A glutamate sits among leucine, isoleucine, valine and methionine side chains on a helical face of a DOG1 domain-containing protein from Gossypium. That face is the target here, and the binder is a nanobody (VHH). All structures and binding outcomes below are computational estimates, and none has been measured.

Target sequence, possibly one domain of the protein: MMREKEQKSIKEGQRQVGAKLQAINYECGQLRRETNRIIQQTATTQIRLALMFNILKAREEGDFAKAHQLTALLREVVAMDELIAQI

Starting nanobody: QVQLVESGGGVVQPGRSLRLSCAASGSISSILLMGWYRQAPGKQRELVASIITGGGRTNYADSVKGRFTISRDNSKNTMYLQMNSLKPEDTAVYYCYALASVLDSSGREVLEVYWGQGTQVTVSS

The predicted pose of the binder on its target:
């Protein structure tokens, strides 16, 4: 019977599927890390933009103490980006 | 409108650990950034650690790197500072702060900075 050849072919197919699943899992892991990095960059960029708008608003309203406080925080956030991102 | 409540300060011997907590309460649309400053007698206030709530990115002063860990509970508006291997030079009043988005009287979002009252940490024999 060709049953033995069929079972050997099935086992070989299972091994090849297993290898492809491992490769896919590795690539999914790489994509998860890349996605997390982009999420962190996006969050930092959103905070920087919000600080910039609120600094301008505080200055236009004459609230220079608030503008100074927000500027110090903006410098802190910018420093975080420079430590992580290489130029 | 927003209140920050610190806890966990105290007197400890060198080499021991303390954990500071900072809980935010009030009318908060979102918290963007939280952190800790400290001020020793006769010295300027200095940044200790900070954390961005989106993505969890952190920053530390060089003097505390490797010893202090800042973290945040995502299910609460609470931030923690784990202080290990404490040294006498860590003696200071520790203040938590938060950059938060809140609503003004016209319903528009505005950023505000809030500070806690401070908690004393003393490291001495």

Residues are numbered sequentially along each chain, with no antibody numbering scheme. Mutations are always in the binder. Each mutant is made from, and compared with, the best design so far, called the incumbent.

The binder's L33, in CDR1, packs on the target's L73, and the backbone of G55, in CDR2, hydrogen-bonds to the target's Q40. Is the binder predicted to be worse after L33D and G55T? Yes, far worse, and no reliable pose emerges. Burying a carboxylate beside leucine is probably costly, though the threonine may share the blame.

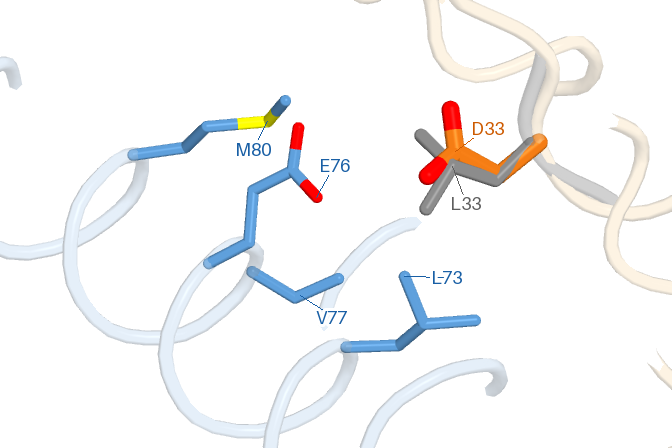
L33D, laid onto the earlier pose near target L73, E76, V77 and M80, with the old side chain gray, the new one orange and target residues blue. The close-ups each come from a single predicted structure, whose polar contacts are dashed; a bond that most other predictions lack is treated as absent in the text.

S50 in CDR2 hydrogen-bonds to that glutamate, the target's E76, while L99 in CDR3 rests on the target's L51 and L73. Are S50I and L99Y tolerated without loss of predicted affinity? No, affinity is lost, and the model cannot place the mutant with confidence. Both side chains grow, so crowding at either position is plausible.

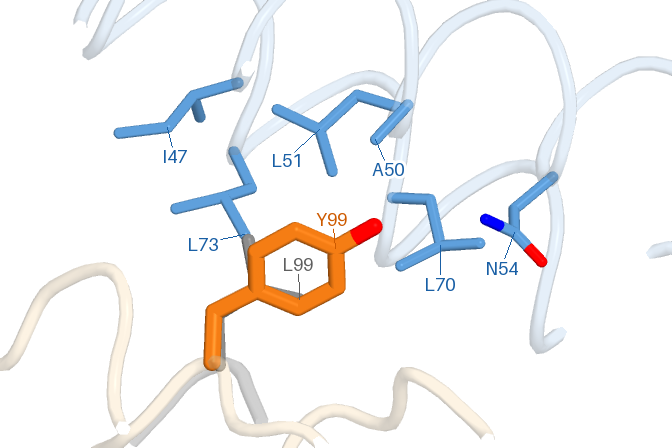
L99Y amid target I47, A50, L51, N54, L70 and L73.

Does L33F alone, enlarging the residue that touches the target's L73, leave predicted binding better or worse? Worse. The ring reaches the target's L73, V77 and M80, and framework Y37 meets E76, but the binder's L111 loses a backbone hydrogen bond to the target's N54. In this setting, extra packing may come at the expense of CDR3's fit.

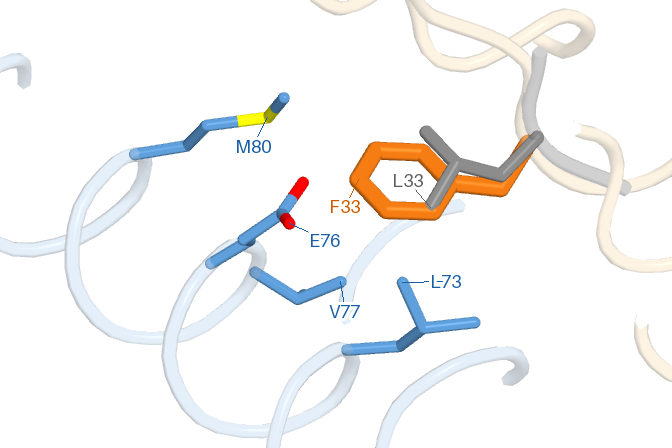
L33F beside target L73, E76, V77 and M80.

G54 in CDR2 only grazes the target's A43. Is the G54R mutant expected to bind less well than the incumbent? Yes, it binds worse in the model. Its pose is too uncertain for contacts to explain why.

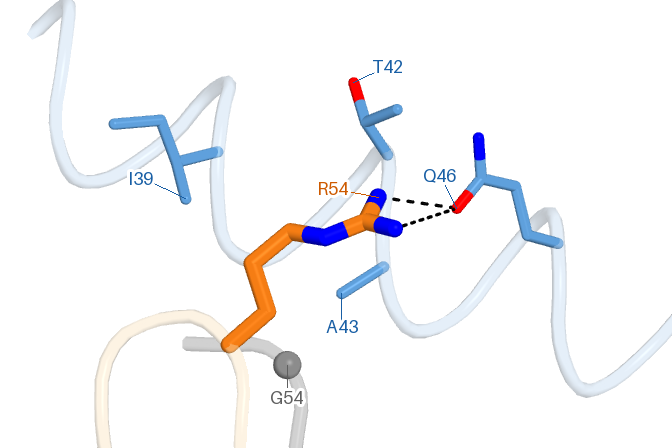
G54R near target I39, T42, A43 and Q46.

L111 in CDR3 packs on the target's A50, L51 and N54, and its backbone hydrogen-bonds to N54 and K66. Is L111F tolerated? Yes, and predicted affinity even improves, so this mutant becomes the incumbent. F111 keeps the A50 contact and the N54 bond, and the pose shifts. The binder's L33 and L99 now reach the target's I47, and L32 reaches Q46. Lost are the binder's R57 contact with Q40, L99 contact with L73 and E112 salt bridge with K66. The gain may come from this reseating around the hydrophobic I47 more than from the ring itself.

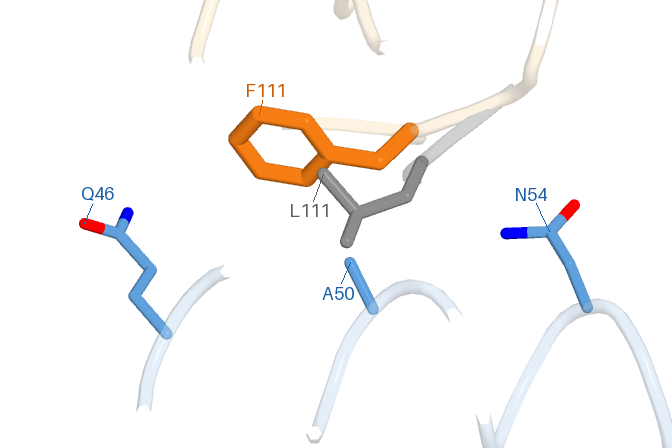
L111F near target Q46, A50 and N54, with the old binder laid onto the new pose.

In CDR2, G54 still grazes the target's A43, while R57 packs on the target's M80 and I84 and hydrogen-bonds to the M80 backbone. Do G54R and R57M together make modelled binding better or worse? Better, and both are carried forward. R54 only brushes the target's I39 and A43, whereas M57 lies on M80, L83 and I84. An uncharged, flexible chain plausibly suits that greasy patch. Since G54R hurt on its own, methionine is the tempting explanation, but the pose has changed since then and neither mutation is isolated here.

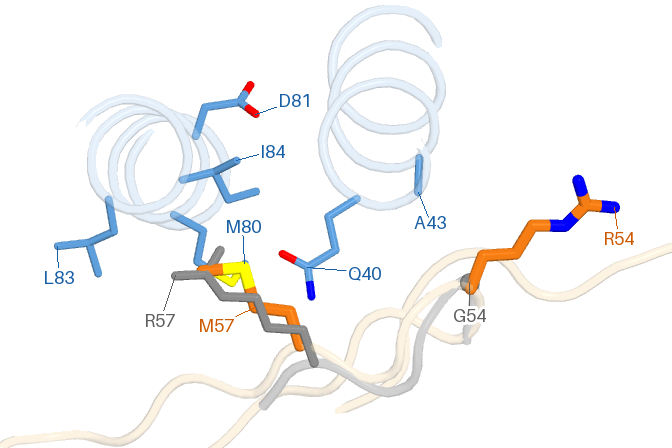
R57M and G54R with target Q40, A43, M80, L83 and I84.

L33 now packs on the target's I47, and L103 in CDR3 makes no lasting contact. Is the binder worse after L33F and L103P? No, it is predicted to bind about the same, and the incumbent stays. F33 adds the target's V77, and P103 remains out of contact. The binder's S50 and N59 make new contacts with E76 while its L47 lets go, changes that may roughly cancel.

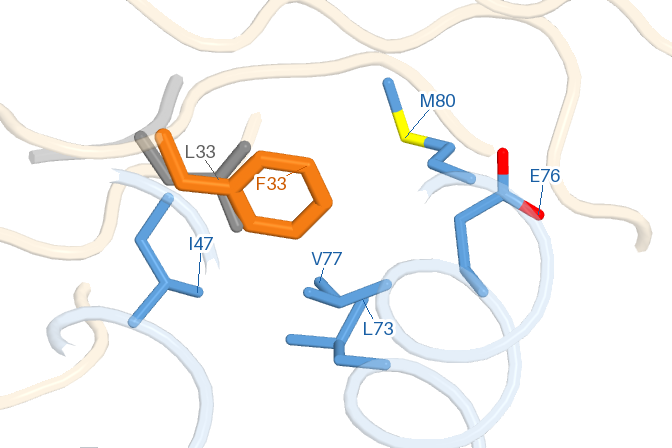
L33F among target I47, L73, E76, V77 and M80.

G55 hardly touches the target's Q40, and N59 in CDR2 hydrogen-bonds to E76 and packs on M80. Does predicted affinity survive G55Y and N59R? No, it falls. Yet Y55 covers the target's Q40, A43 and I84, R59 forms a salt bridge with E76, and framework W115 reaches L70. These contacts do not explain the loss, and show that a new salt bridge is no guarantee of improvement.

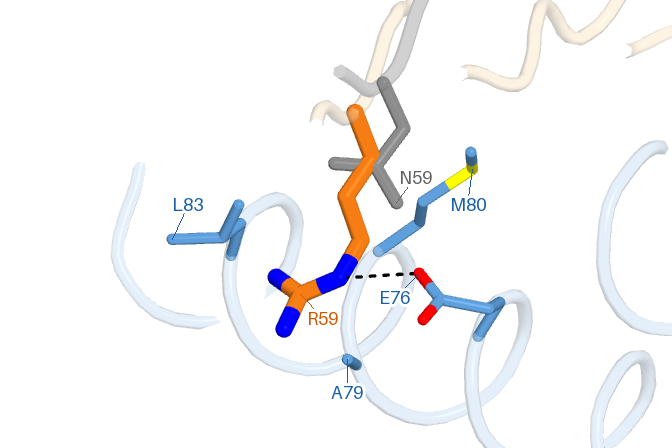
N59R beside target E76, A79, M80 and L83.

L32 in CDR1 packs on the target's Q46 and I47, and M57 on its M80, L83 and I84. Do L32N and M57N leave the binder better or worse off? Far worse, by prediction. N32 retains only I47, and N57 trades M80 and L83 for Q40. Short polar amides probably cover these surfaces poorly, though the cost cannot be divided between them.

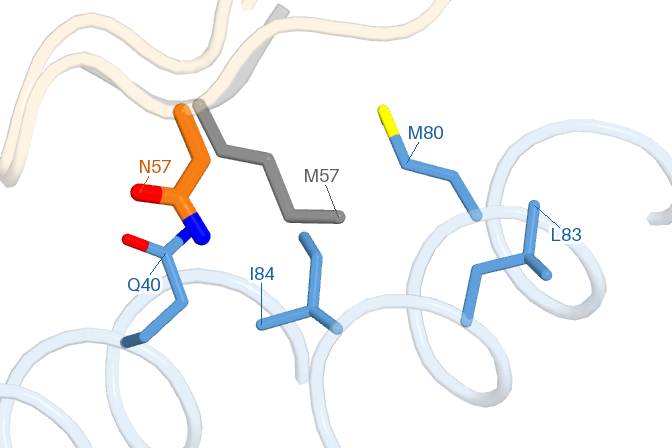
M57N near target Q40, M80, L83 and I84.

With L32 on the target's Q46 and I47, and E112 of CDR3 salt-bridged to the target's K57, is binding expected to be weaker after L32T and E112S? Yes, it is worse. T32 misses Q46, and S112 gives up the bridge and merely skims the target's N54. Lost packing, lost charge pairing or both could be responsible.

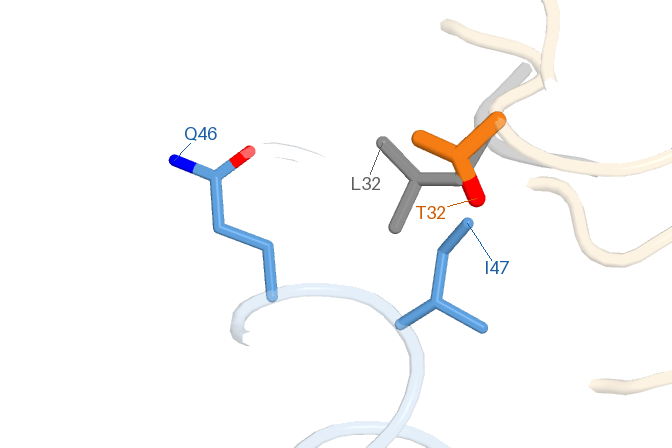
L32T beside target Q46 and I47.

Are L32S and G55Y tolerated, replacing the leucine on the target's Q46 and I47 and the glycine at the edge of Q40? No, predicted affinity drops steeply, and no trustworthy pose remains. Serine probably leaves I47 poorly covered, but Y55 has already appeared in a weaker mutant and is also suspect.

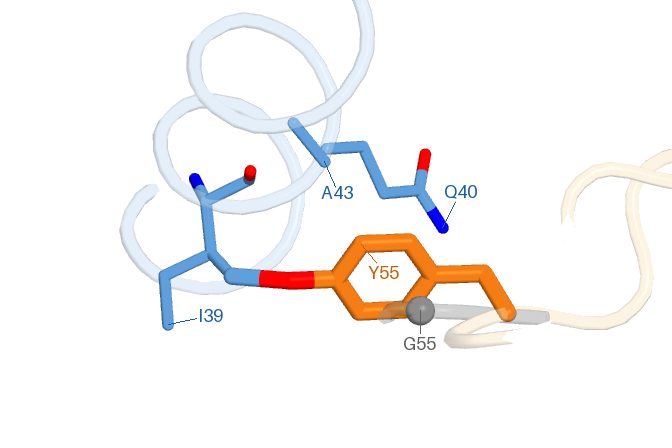
G55Y near target I39, Q40 and A43.

The binder's S50 now just brushes the target's M80, while L32 still spans Q46 and I47. Is modelled binding better or worse with L32H and S50T? Worse. T50 packs on M80, F111 reaches the target's Q46, and W115 reaches K66 and L70, but H32 holds only I47. Asparagine, threonine, serine and histidine at position 32 all appear in weaker mutants, suggesting that leucine's nonpolar bulk matters, although none was tried alone.

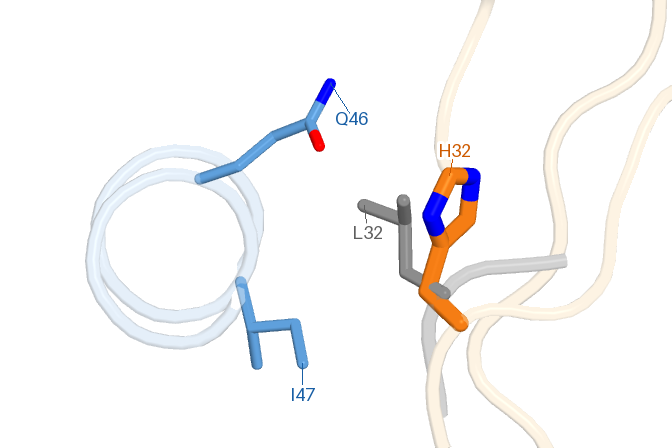
L32H beside target Q46 and I47.

In CDR3, Y97 packs on the target's L73, and L99 on its I47, A50 and L51. Do Y97V and L99G make a worse binder? Yes, far worse in the prediction, with no dependable pose. Shrinking both residues probably hollows out the hydrophobic center, and glycine may also loosen the loop.

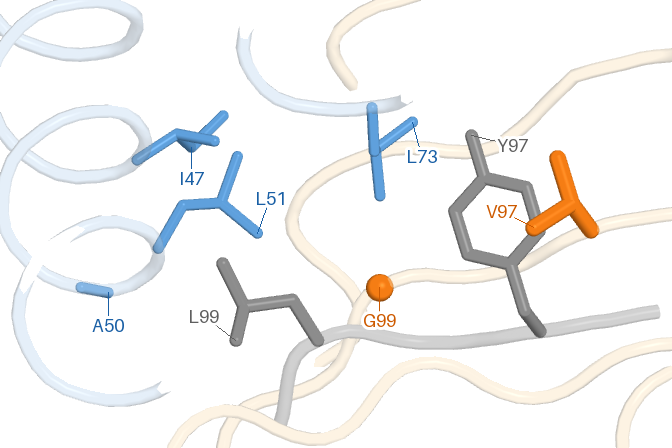
L99G and Y97V facing target I47, A50, L51 and L73.

L33 rests on the target's I47, and S50 scarcely meets M80. Can the binder take L33F and S50P without losing affinity? Yes, and predicted affinity rises, making this the incumbent. F33 spans the target's I47, L73 and V77, while P50 packs on E76 and M80. Earlier mutants carrying F33 brought no gain, so the proline or the pairing may be what helps. Its compact, nonpolar ring plausibly fills space beside the phenylalanine.

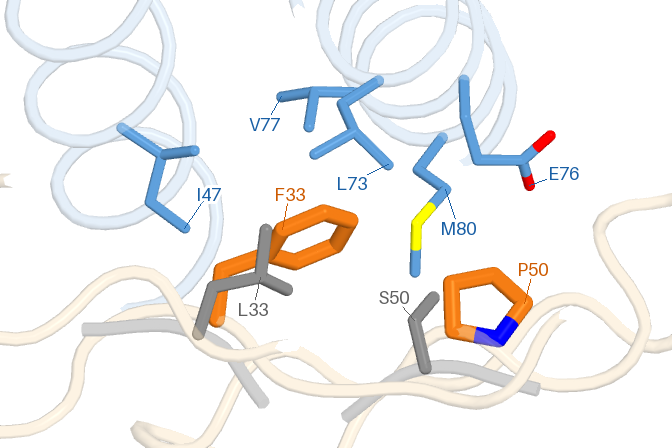
L33F and S50P against target I47, L73, E76, V77 and M80.

G55 remains barely in touch with the target's Q40. Does G55L leave binding better or worse? Neither, as computed binding looks about equal, and the mutation is not kept. L55 packs on the target's I39, Q40 and A43, and L99 regains L51. Added contact at this rim seems to be worth little.

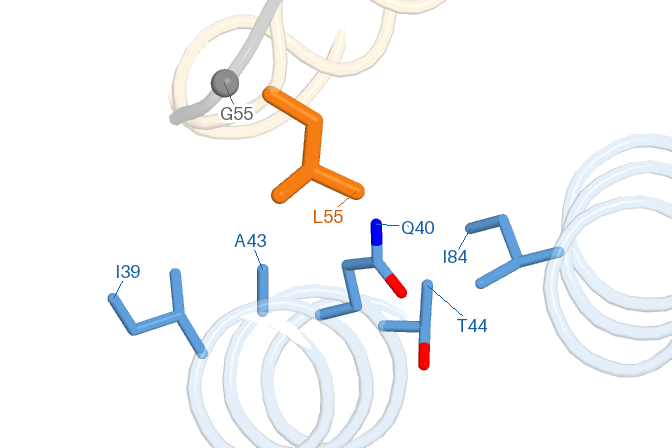
G55L near target I39, Q40, A43, T44 and I84.

F33 covers the target's I47, L73 and V77, and P50 lies on E76 and M80. Is the binder predicted to be worse after F33T and P50K? Yes, it is worse. T33 keeps only I47. K50 retains proline's partners and hydrogen-bonds to the E76 backbone, but forms no salt bridge, and N59 loses its bond to E76. Framework Y37 replaces the binder's L47 on the target's L73. Thinner packing and a charge beside M80 are both plausible costs.

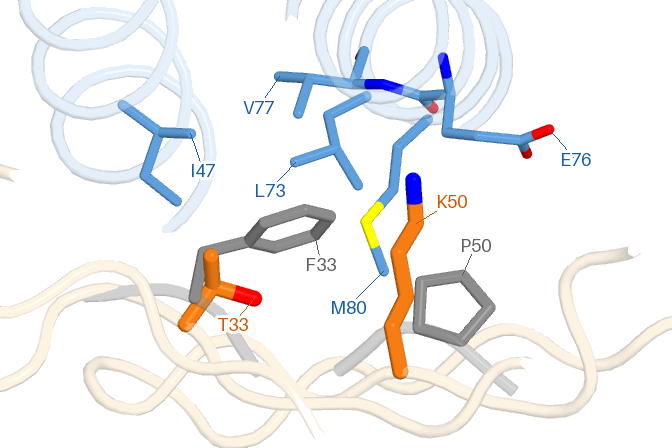
P50K and F33T with target I47, L73, E76, V77 and M80.

A100 in CDR3 has no stable target contact, and G55 only skims Q40. Are G55L and A100V tolerated together? Yes, with predicted affinity essentially unchanged, so the incumbent stands. L55 again meets the target's I39, Q40 and A43, V100 stays out of contact, and the binder's V113 slips off L73. Compared with G55L alone, valine adds nothing evident.

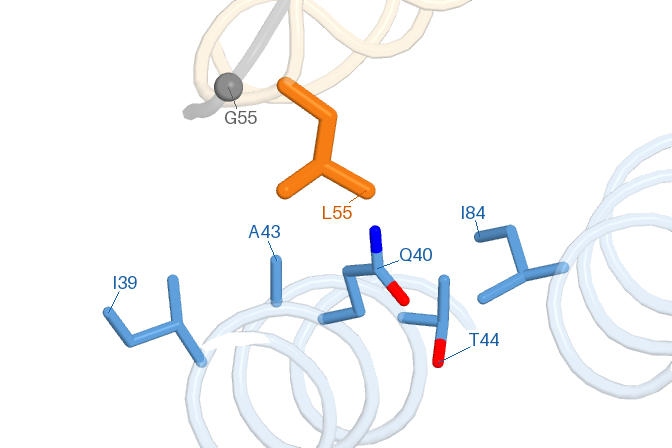
G55L beside target I39, Q40, A43, T44 and I84.

P50 packs on the target's E76 and M80, and Y97 on L73. Do P50S and Y97P leave predicted binding better or worse? Worse. S50 barely reaches M80, P97 makes no steady contact, and N59 loses its hydrogen bond to E76. Both mutations remove packing, and proline may also distort the strand leading into CDR3.

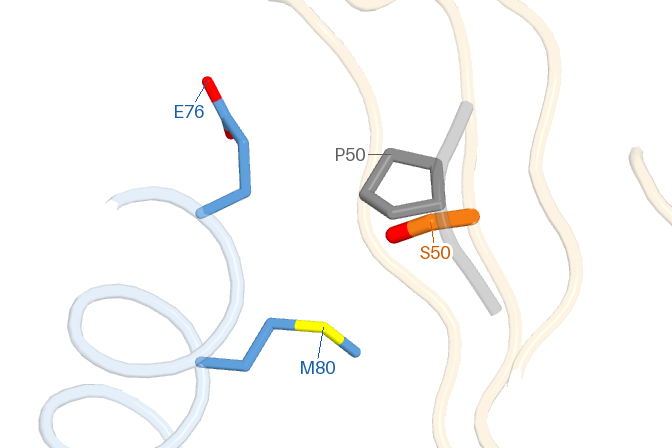
P50S beside target E76 and M80.

The best design overall carries L33F, S50P, G54R, R57M and L111F. It is predicted to bind far better than the starting nanobody, although its modelled interface is only moderately confident.

Final sequence: QVQLVESGGGVVQPGRSLRLSCAASGSISSILFMGWYRQAPGKQRELVAPIITRGGMTNYADSVKGRFTISRDNSKNTMYLQMNSLKPEDTAVYYCYALASVLDSSGREVFEVYWGQGTQVTVSS

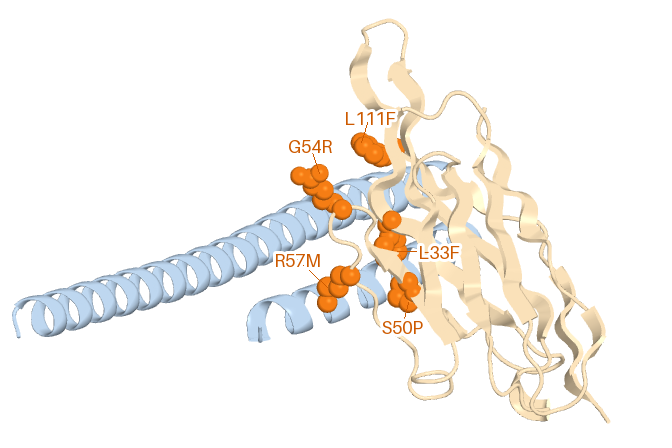
The final complex, with the target pale blue, the binder pale orange and side chains that differ from the start as orange spheres.

For this target, the predictions favor nonpolar coverage running from its I47 and A50 across L73 and V77 to M80, L83 and I84. On the binder, that means leucine at 32 and 99 against I47, tyrosine at 97 against L73, and phenylalanine at 33 paired with a compact proline at 50. It also means methionine at 57 on the patch around M80, and phenylalanine at 111 over A50, the only gain traced to a single mutation.

The favored design keeps a few polar links: binder N59 to target E76, binder E112 to target K57, and the F111 backbone to target N54. The value of R54 is unresolved, and leucine at 55 offers no predicted gain. Though mostly drawn from paired mutations, the predictions argue against polar residues at 32 and 33, asparagine at 57, tyrosine at 55 or 99, and shrinking 97 and 99. Mutants placing a positive charge beside E76 also fare worse in the models, which favor meeting that glutamate with a neutral hydrogen bond and close packing.